# Side-chain replacements in a minibinder against BrxF

Our target is BrxF, a P-loop-containing protein of the BREX-3 system from Clostridia, possibly just one domain of it: MKEKVMGATFKFSSMNKVEIEKLMKPLILCVRQDKITSYISEYNVLSVNGLLSKNLLRYEFDKRSIFITDEFNKIIDNINDPILIKDFEILFDPAFQLDVLKLFIMANRKKRVTVLWCGKYKNGRLIFAEPEYEDYKSYNISDYDISCIV

Our starting point is a 72-residue minibinder: MDKEAFEFTLKILVKLFDALEDYKNGKITKEELIKILEKILEEVKENKELLKKYSFDLKNYVKSVLEEYKKQ

Predicted starting complex, target first:
Amino acid sequence: MKEKVMGATFKFSSMNKVEIEKLMKPLILCVRQDKITSYISEYNVLSVNGLLSKNLLRYEFDKRSIFITDEFNKIIDNINDPILIKDFEILFDPAFQLDVLKLFIMANRKKRVTVLWCGKYKNGRLIFAEPEYEDYKSYNISDYDISCIV
Amino acid sequence: MDKEAFEFTLKILVKLFDALEDYKNGKITKEELIKILEKILEEVKENKELLKKYSFDLKNYVKSVLEEYKKQ
């Protein structure tokens, strides 16, 4: 019997709220926020860029990559679930060498997490930036325990 | 991002989101917020050479936020 859980992609327009609620979590939303307002209206919004930047400025430059995961987790610990994570472009900086999807999966083990993806979806992949940029990332959705809504 | 660009970016993001939080909490008016966002945008424009080579376009990010509140 197979024990691996595989990520999947679903079209928002073909699903009702009950179907979305039954999906494996975390949810990764690649839809405009105005289309999902009623779904996320009860969520506590976490804008990562501001809070995390403030916390990182307490460290010297070369220490930030060492503590980034701990600082992110402290932010999650201080927000009541359910949490909508948005505005997290700073996490893709190559100095951190983070698997950002895994970071969200781990957060979802502690609290109910939904993510508003700040990049794009293409051909089964979640993408941030373009290949020529230092902060480029491309994630194969099927390799992660997530449900991606497009 | 190099060290100087990263430090600048963090400081701008703190200024931006602190201002947004102050507005949402009623500590400043929309006019005061717009004025702060305009100053932040100018600061980013003055440092555009430092910021090139990264897809996270801080200038357009700040500009988009500013334009959103001007439309209200």

Let's look at the site. The binder's first helix lies along a helical stretch of the target, from Asn49 to Arg64, and also reaches Ile90, Asp93 and Phe96. A binder loop meets the target's loop around Tyr133, Glu134 and Asp135.

Every structure and binding effect here comes from computation, not from measurement. We compare each variant with the best design so far, which we call the template.

## Asp2 to Ser

Binder Asp2, at the start of the first helix, has no steady contact with the target. On this prediction, replacing it with Ser would weaken binding. Ser2 makes no lasting contact either, and the contacts don't explain the loss. We keep Asp2.

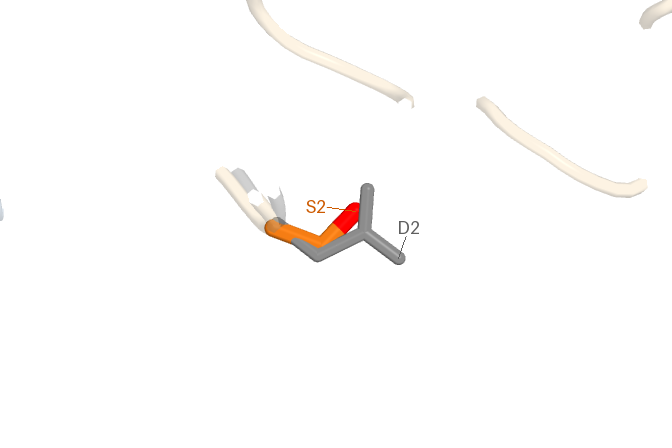
Asp2 to Ser, with the old side chain gray and the new one orange; target residues, blue in these close-ups, are too distant to appear here. The close-ups each come from a single predicted structure, whose polar contacts are dashed; the discussion ignores those that don't recur across predictions.

## Lys3 to Leu

Next door, binder Lys3 rests against the target's Phe61. The Leu variant's predicted grip is looser than the template's. Leu3 still meets Phe61, but other contacts rearrange: binder Phe6 leaves target Ile90, and Met1 loses its hydrogen bond to target Asp93. Those shifts may outweigh the contacts gained elsewhere. Lys3 stays.

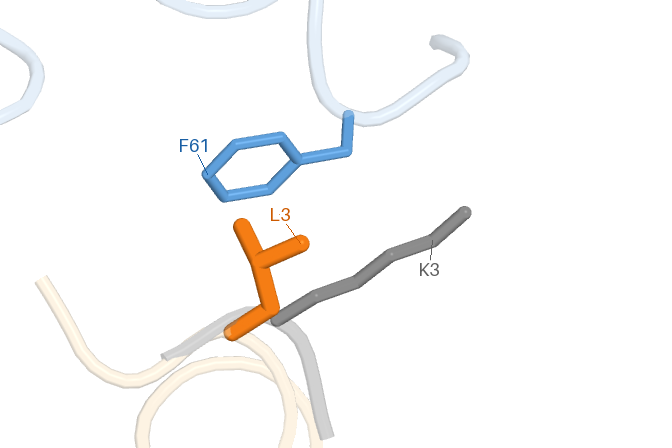
Lys3 to Leu, beside the target's Phe61.

## Met1 to Ser

Binder Met1 hydrogen-bonds through its backbone to the target's Asp93. With Ser here, the computed affinity falls behind the template's. Ser1 has no steady hold on the target, and binder Ser55 loses its hydrogen bond to target Asp135. Serine has the same backbone groups, so the effect may be indirect. We retain Met1.

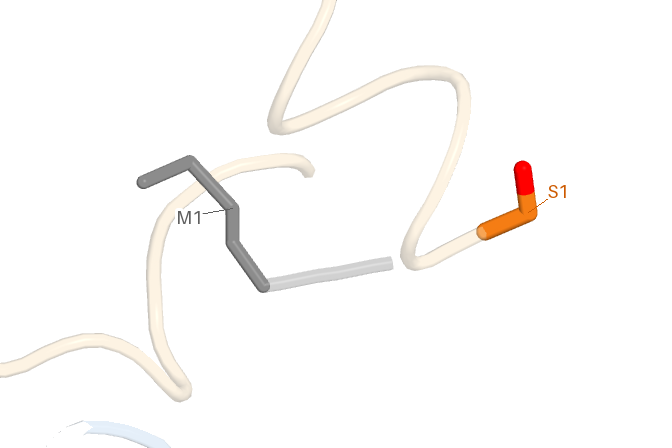
Met1 to Ser, with the old binder overlaid on the new pose and no target residue near enough to draw.

## Phe17 to Tyr and Tyr54 to Arg

Here two replacements come together. Binder Phe17, in the first helix, lies against target Ser47, Asn49, Gly50 and Asp87. Binder Tyr54, in the loop, touches and hydrogen-bonds to target Glu134. With Tyr17 and Arg54, the binder is expected to be better able to bind.

Tyr17 shifts onto the target's Gly50, Leu51 and Lys54, while Arg54 forms a salt bridge with target Asp93, which loses its bond to Met1. An aromatic ring can lie close over glycine, and a positive charge plausibly suits the acidic patch by the loop. We can't assign the gain to either replacement alone. Both enter the template.

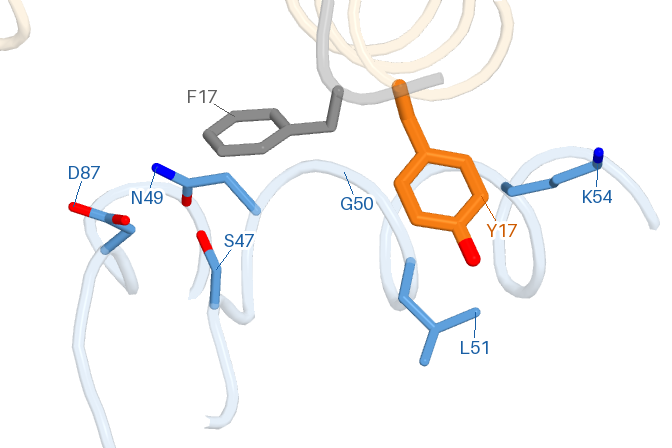
Phe17 to Tyr, with target Ser47, Asn49, Gly50, Leu51, Lys54 and Asp87.

## Val14 to Ala

Binder Val14, in the first helix, now touches the target's Ser53, Lys54 and Leu57. Trimming it to Ala is predicted to strengthen binding.

Ala14 touches only Lys54, but other binder residues gain packing: Lys11 on target Leu57, Asp18 on Lys54, and Phe6 on Ala95. A hydrogen bond from Ser55 to target Asp135 is lost. Perhaps the smaller side chain lets the helices settle together, and alanine also favors a helix more than valine does. Ala14 joins the template.

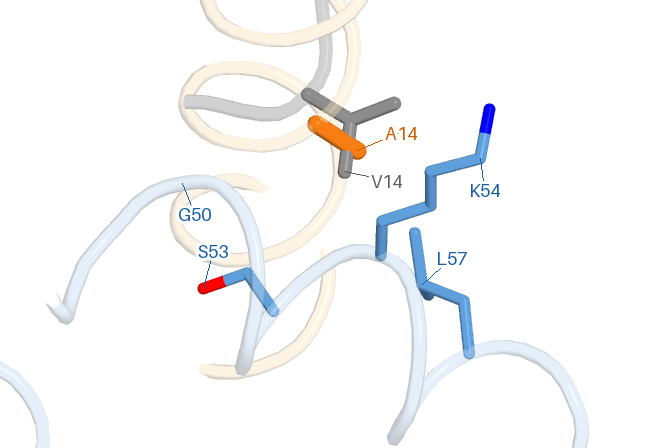
Val14 to Ala, facing target Gly50, Ser53, Lys54 and Leu57.

## Lys11 to Arg

One turn back, binder Lys11 leans on the target's Leu57. The Arg variant's modelled grip is neither tighter nor looser. Arg11 makes the same contact, probably because both side chains have a hydrocarbon stem to offer leucine. The template keeps Lys11.

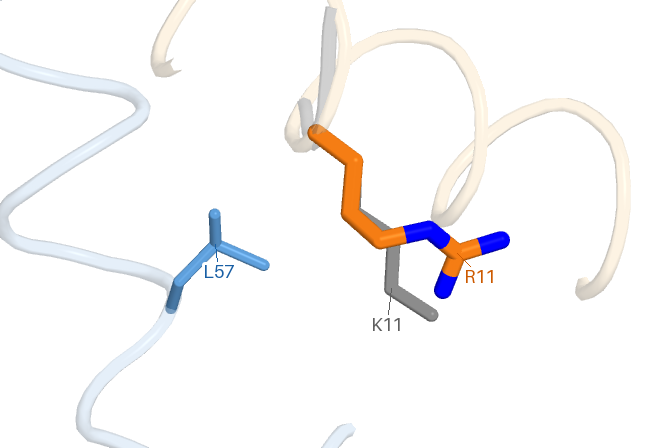
Lys11 to Arg, next to target Leu57.

## Lys11 to Ile

Now the same lysine, still against target Leu57, becomes an uncharged, branched Ile. Its predicted affinity comes out even with the template's. Ile11 also reaches Leu57, suggesting that this contact needs no charge and gains little from a more hydrophobic partner. We stay with Lys11.

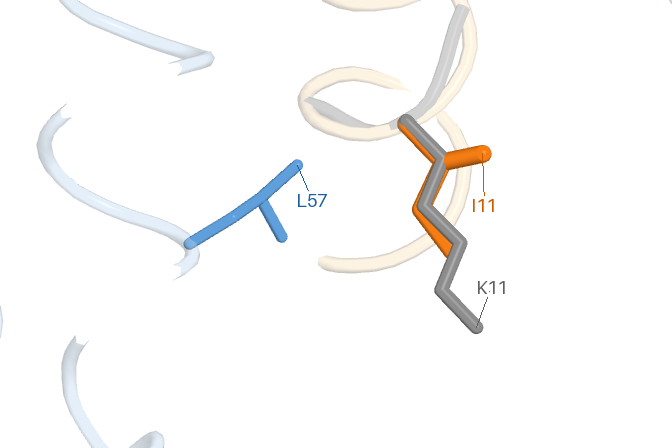
Lys11 to Ile, alongside target Leu57.

## Leu10 to Trp

Binder Leu10 sits among the target's Ser53, Leu57, Arg64 and Ile90. The Trp variant is expected to bind about as well as the template.

Trp10 keeps Leu57 and Arg64, gives up Ser53 and Ile90, reaches Phe61 and Phe96, and hydrogen-bonds to Asp93. Meanwhile, binder Phe6 loses target Ala95 and Phe96. The large ring seems to take over some of its neighbor's space, so gains and losses may cancel. Leu10 remains.

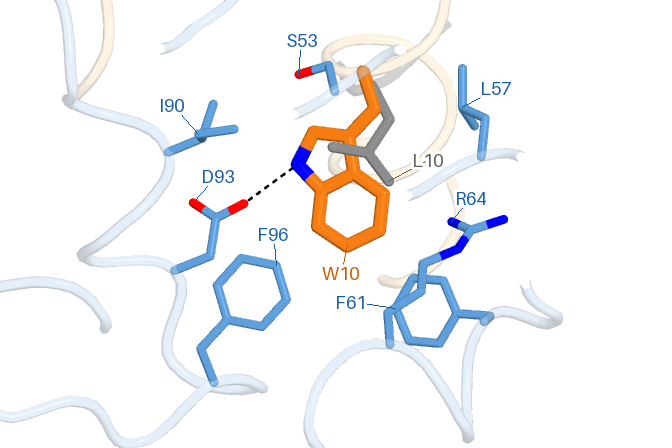
Leu10 to Trp, amid target Ser53, Leu57, Phe61, Arg64, Ile90, Asp93 and Phe96.

## Phe6 to Trp

That neighbor, binder Phe6, nestles against target Phe61, Arg64, Asp93, Ala95 and Phe96. On this prediction, Trp would make no real difference to binding. Trp6 retains Phe61, Asp93 and Phe96 but loses Arg64 and Ala95. Apparently either ring suits this partly aromatic patch, and the extra bulk buys nothing. We keep Phe6.

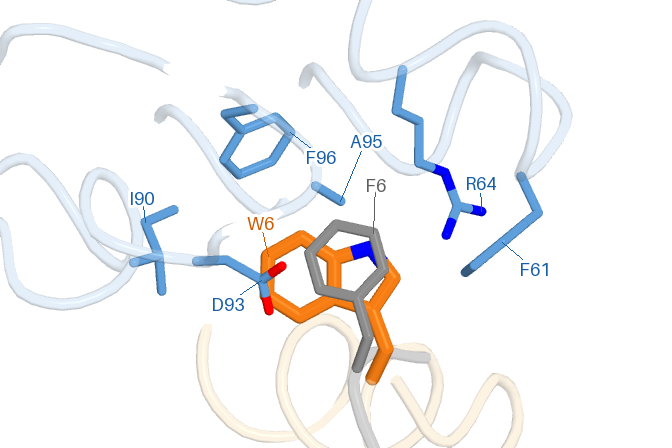
Phe6 to Trp, with target Phe61, Arg64, Ile90, Asp93, Ala95 and Phe96.

## Leu13 to Glu

Binder Leu13, on the first helix, contacts the target's Asn49, Ser53 and Ile90. With Glu here, the computed grip loosens. Glu13 keeps the polar partners but loses Ile90, as does binder Leu10. The likely cost is a negative charge, partly shielded from water, with no positive partner among its contacts. Leu13 stays.

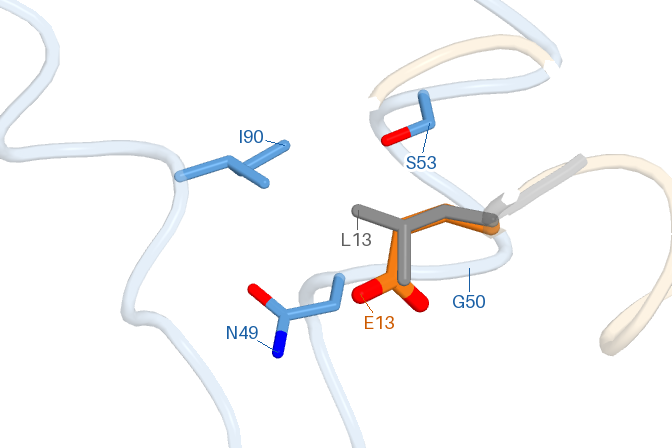
Leu13 to Glu, near target Asn49, Gly50, Ser53 and Ile90.

## Tyr17 to Trp

We return to binder Tyr17, lying over target Gly50, Leu51 and Lys54. With Trp, the predicted affinity is level with the template's. Trp17 covers the same residues, which suggests that a flat ring is enough and tyrosine's hydroxyl is dispensable. Tyr17 is retained.

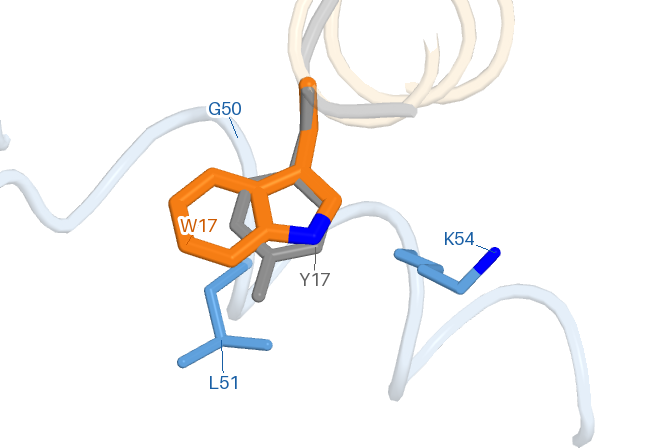
Tyr17 to Trp, over target Gly50, Leu51 and Lys54.

## Leu10 to Lys

Back at binder Leu10, among target Ser53, Leu57, Arg64 and Ile90, we now have a replacement with Lys. This is expected to leave the binder about as able to bind.

Lys10 lays its stem against Ser53, Leu57 and Phe96 and forms a salt bridge with Asp93. It loses Arg64 and Ile90, and binder Phe6 shifts off target Phe61, Ala95 and Phe96. As with Trp, a new polar bond seems to be paid for in packing. We keep Leu10.

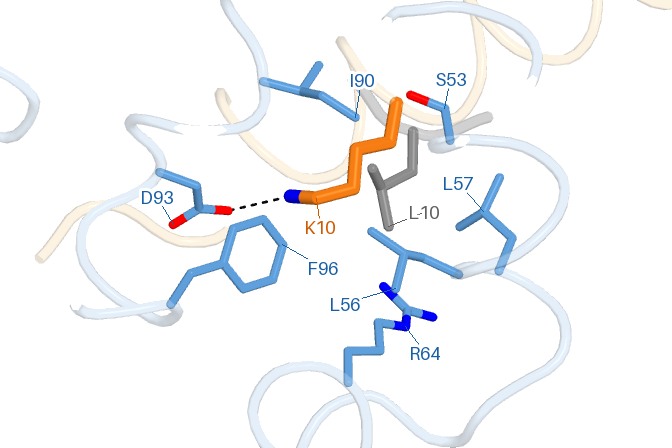
Leu10 to Lys, surrounded by target Ser53, Leu56, Leu57, Arg64, Ile90, Asp93 and Phe96.

## Ser55 to Gly

In the binder's loop, Ser55 touches target Ala129 and Tyr133, and its backbone hydrogen-bonds to Asp135. On this prediction, Gly would make binding stronger.

Gly55 keeps only that backbone bond, so added contact can't explain the gain. Glycine reaches backbone angles that other residues find costly, and it may let the loop fit with less strain or crowding. Gly55 goes into the template.

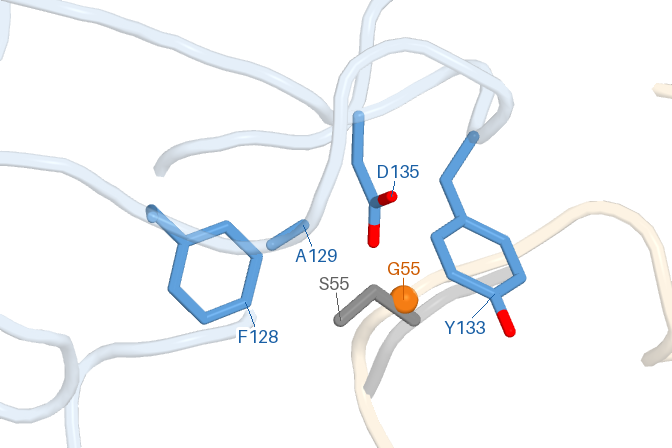
Ser55 to Gly, by target Phe128, Ala129, Tyr133 and Asp135.

## Glu32 to Gln

Binder Glu32, on the second helix, makes no lasting contact with the target. The Gln variant's modelled grip is essentially unchanged. Gln32 also stays clear of the target, so the charge here probably matters little. We leave Glu32 in place.

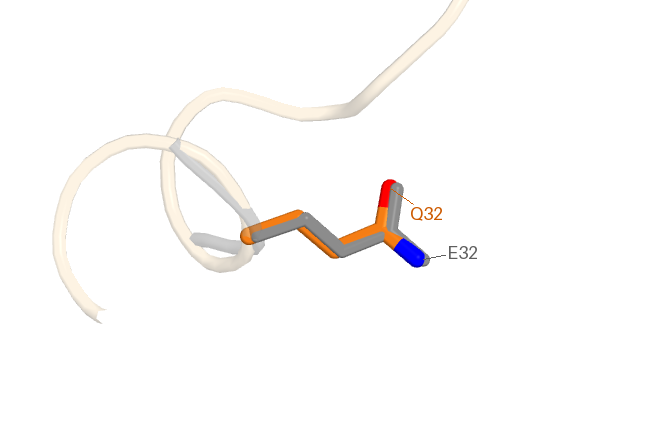
Glu32 to Gln, with no target residue close enough to show.

## Lys3 to Glu

Here we reverse the charge of binder Lys3, which rests on target Phe61. The computed affinity comes out about even. Glu3 keeps that contact, so a positive charge seems unnecessary. Leu fared worse, though on an earlier template, and the shared contact doesn't explain the difference. Lys3 stays.

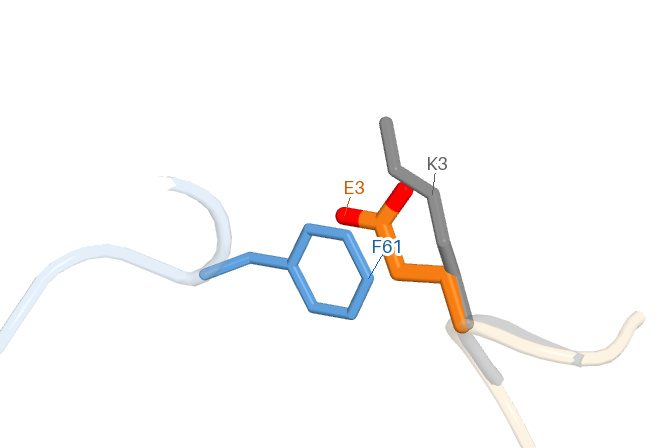
Lys3 to Glu, against target Phe61.

## Lys11 to Val

Binder Lys11, against target Leu57, now becomes the shorter Val. We expect this variant to bind about as well as the template. Val11 still reaches Leu57, as Arg and Ile did, so a modest hydrocarbon surface appears sufficient. We keep Lys11.

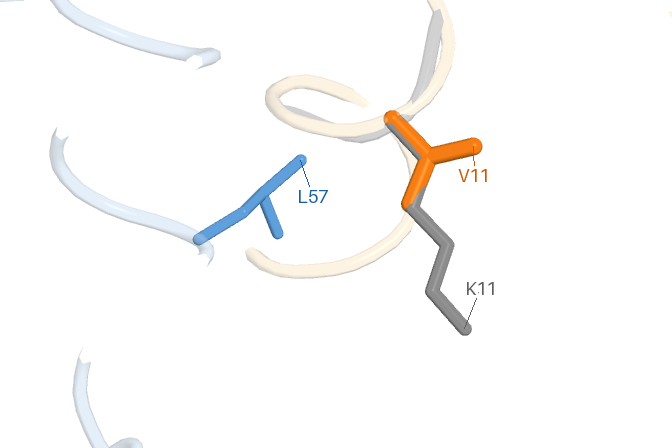
Lys11 to Val, beside target Leu57.

## Leu13 to Asn

Binder Leu13, touching target Asn49, Ser53 and Ile90, becomes a neutral, polar Asn. The prediction is that binding would be much the same.

Asn13 touches only Asn49, while binder Phe56 picks up target Ile90. Both Asn and Glu lose Ile90 at this position, so glutamate's penalty more likely reflects its charge, or the lack of such compensation. The template keeps Leu13.

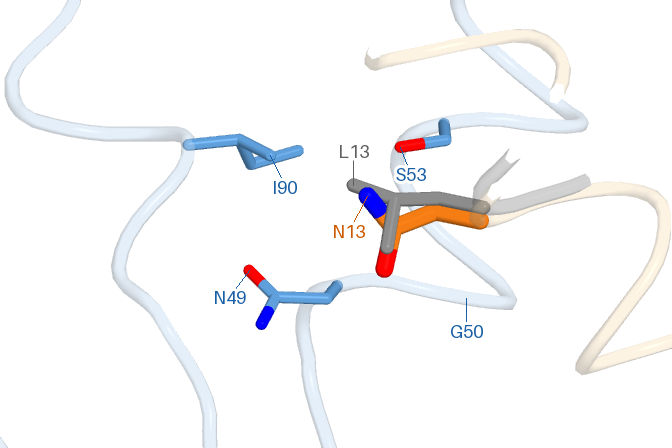
Leu13 to Asn, with target Asn49, Gly50, Ser53 and Ile90.

## The resulting design and what this target wants

Our best design carries Val14 to Ala, Phe17 to Tyr, Tyr54 to Arg and Ser55 to Gly. It is predicted to bind far better than the start, and its modelled interface is a confident one.

Its sequence is: MDKEAFEFTLKILAKLYDALEDYKNGKITKEELIKILEKILEEVKENKELLKKRGFDLKNYVKSVLEEYKKQ

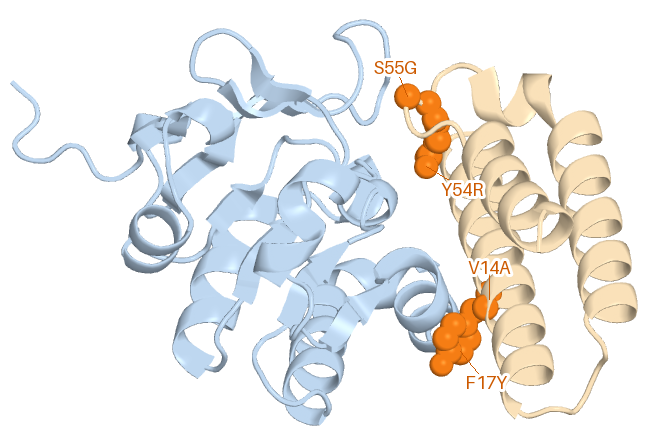
The final complex, with the target pale blue, the binder pale orange and side chains that differ from the start as orange spheres.

So what do the predictions favor? Along the binder's first helix, they favor an aromatic ring at 6, by target Phe61 and Phe96, a small residue at 14, and a ring such as Tyr or Trp at 17, over target Gly50 and Leu51. Leucine serves at 10 and 13, with some latitude, and position 11 needs only some hydrocarbon against target Leu57. Binder Glu7 and Asp18 form salt bridges with target Arg64 and Lys54, while binder Tyr61 hydrogen-bonds to target Asn49, though none of these was varied.

In the binder's loop, the predictions favor Gly55, with backbone hydrogen bonds holding target Glu134 and Asp135. They also favor Arg54 facing target Asp93, although its benefit is seen only together with Tyr17.

They argue against Glu at binder position 13, Val at 14, and, for less clear reasons, Ser at 1 or 2 and Leu at 3. Extra bulk at 6, 10 or 17 brings no predicted gain, while at 14 and 55 the smaller residue is preferred.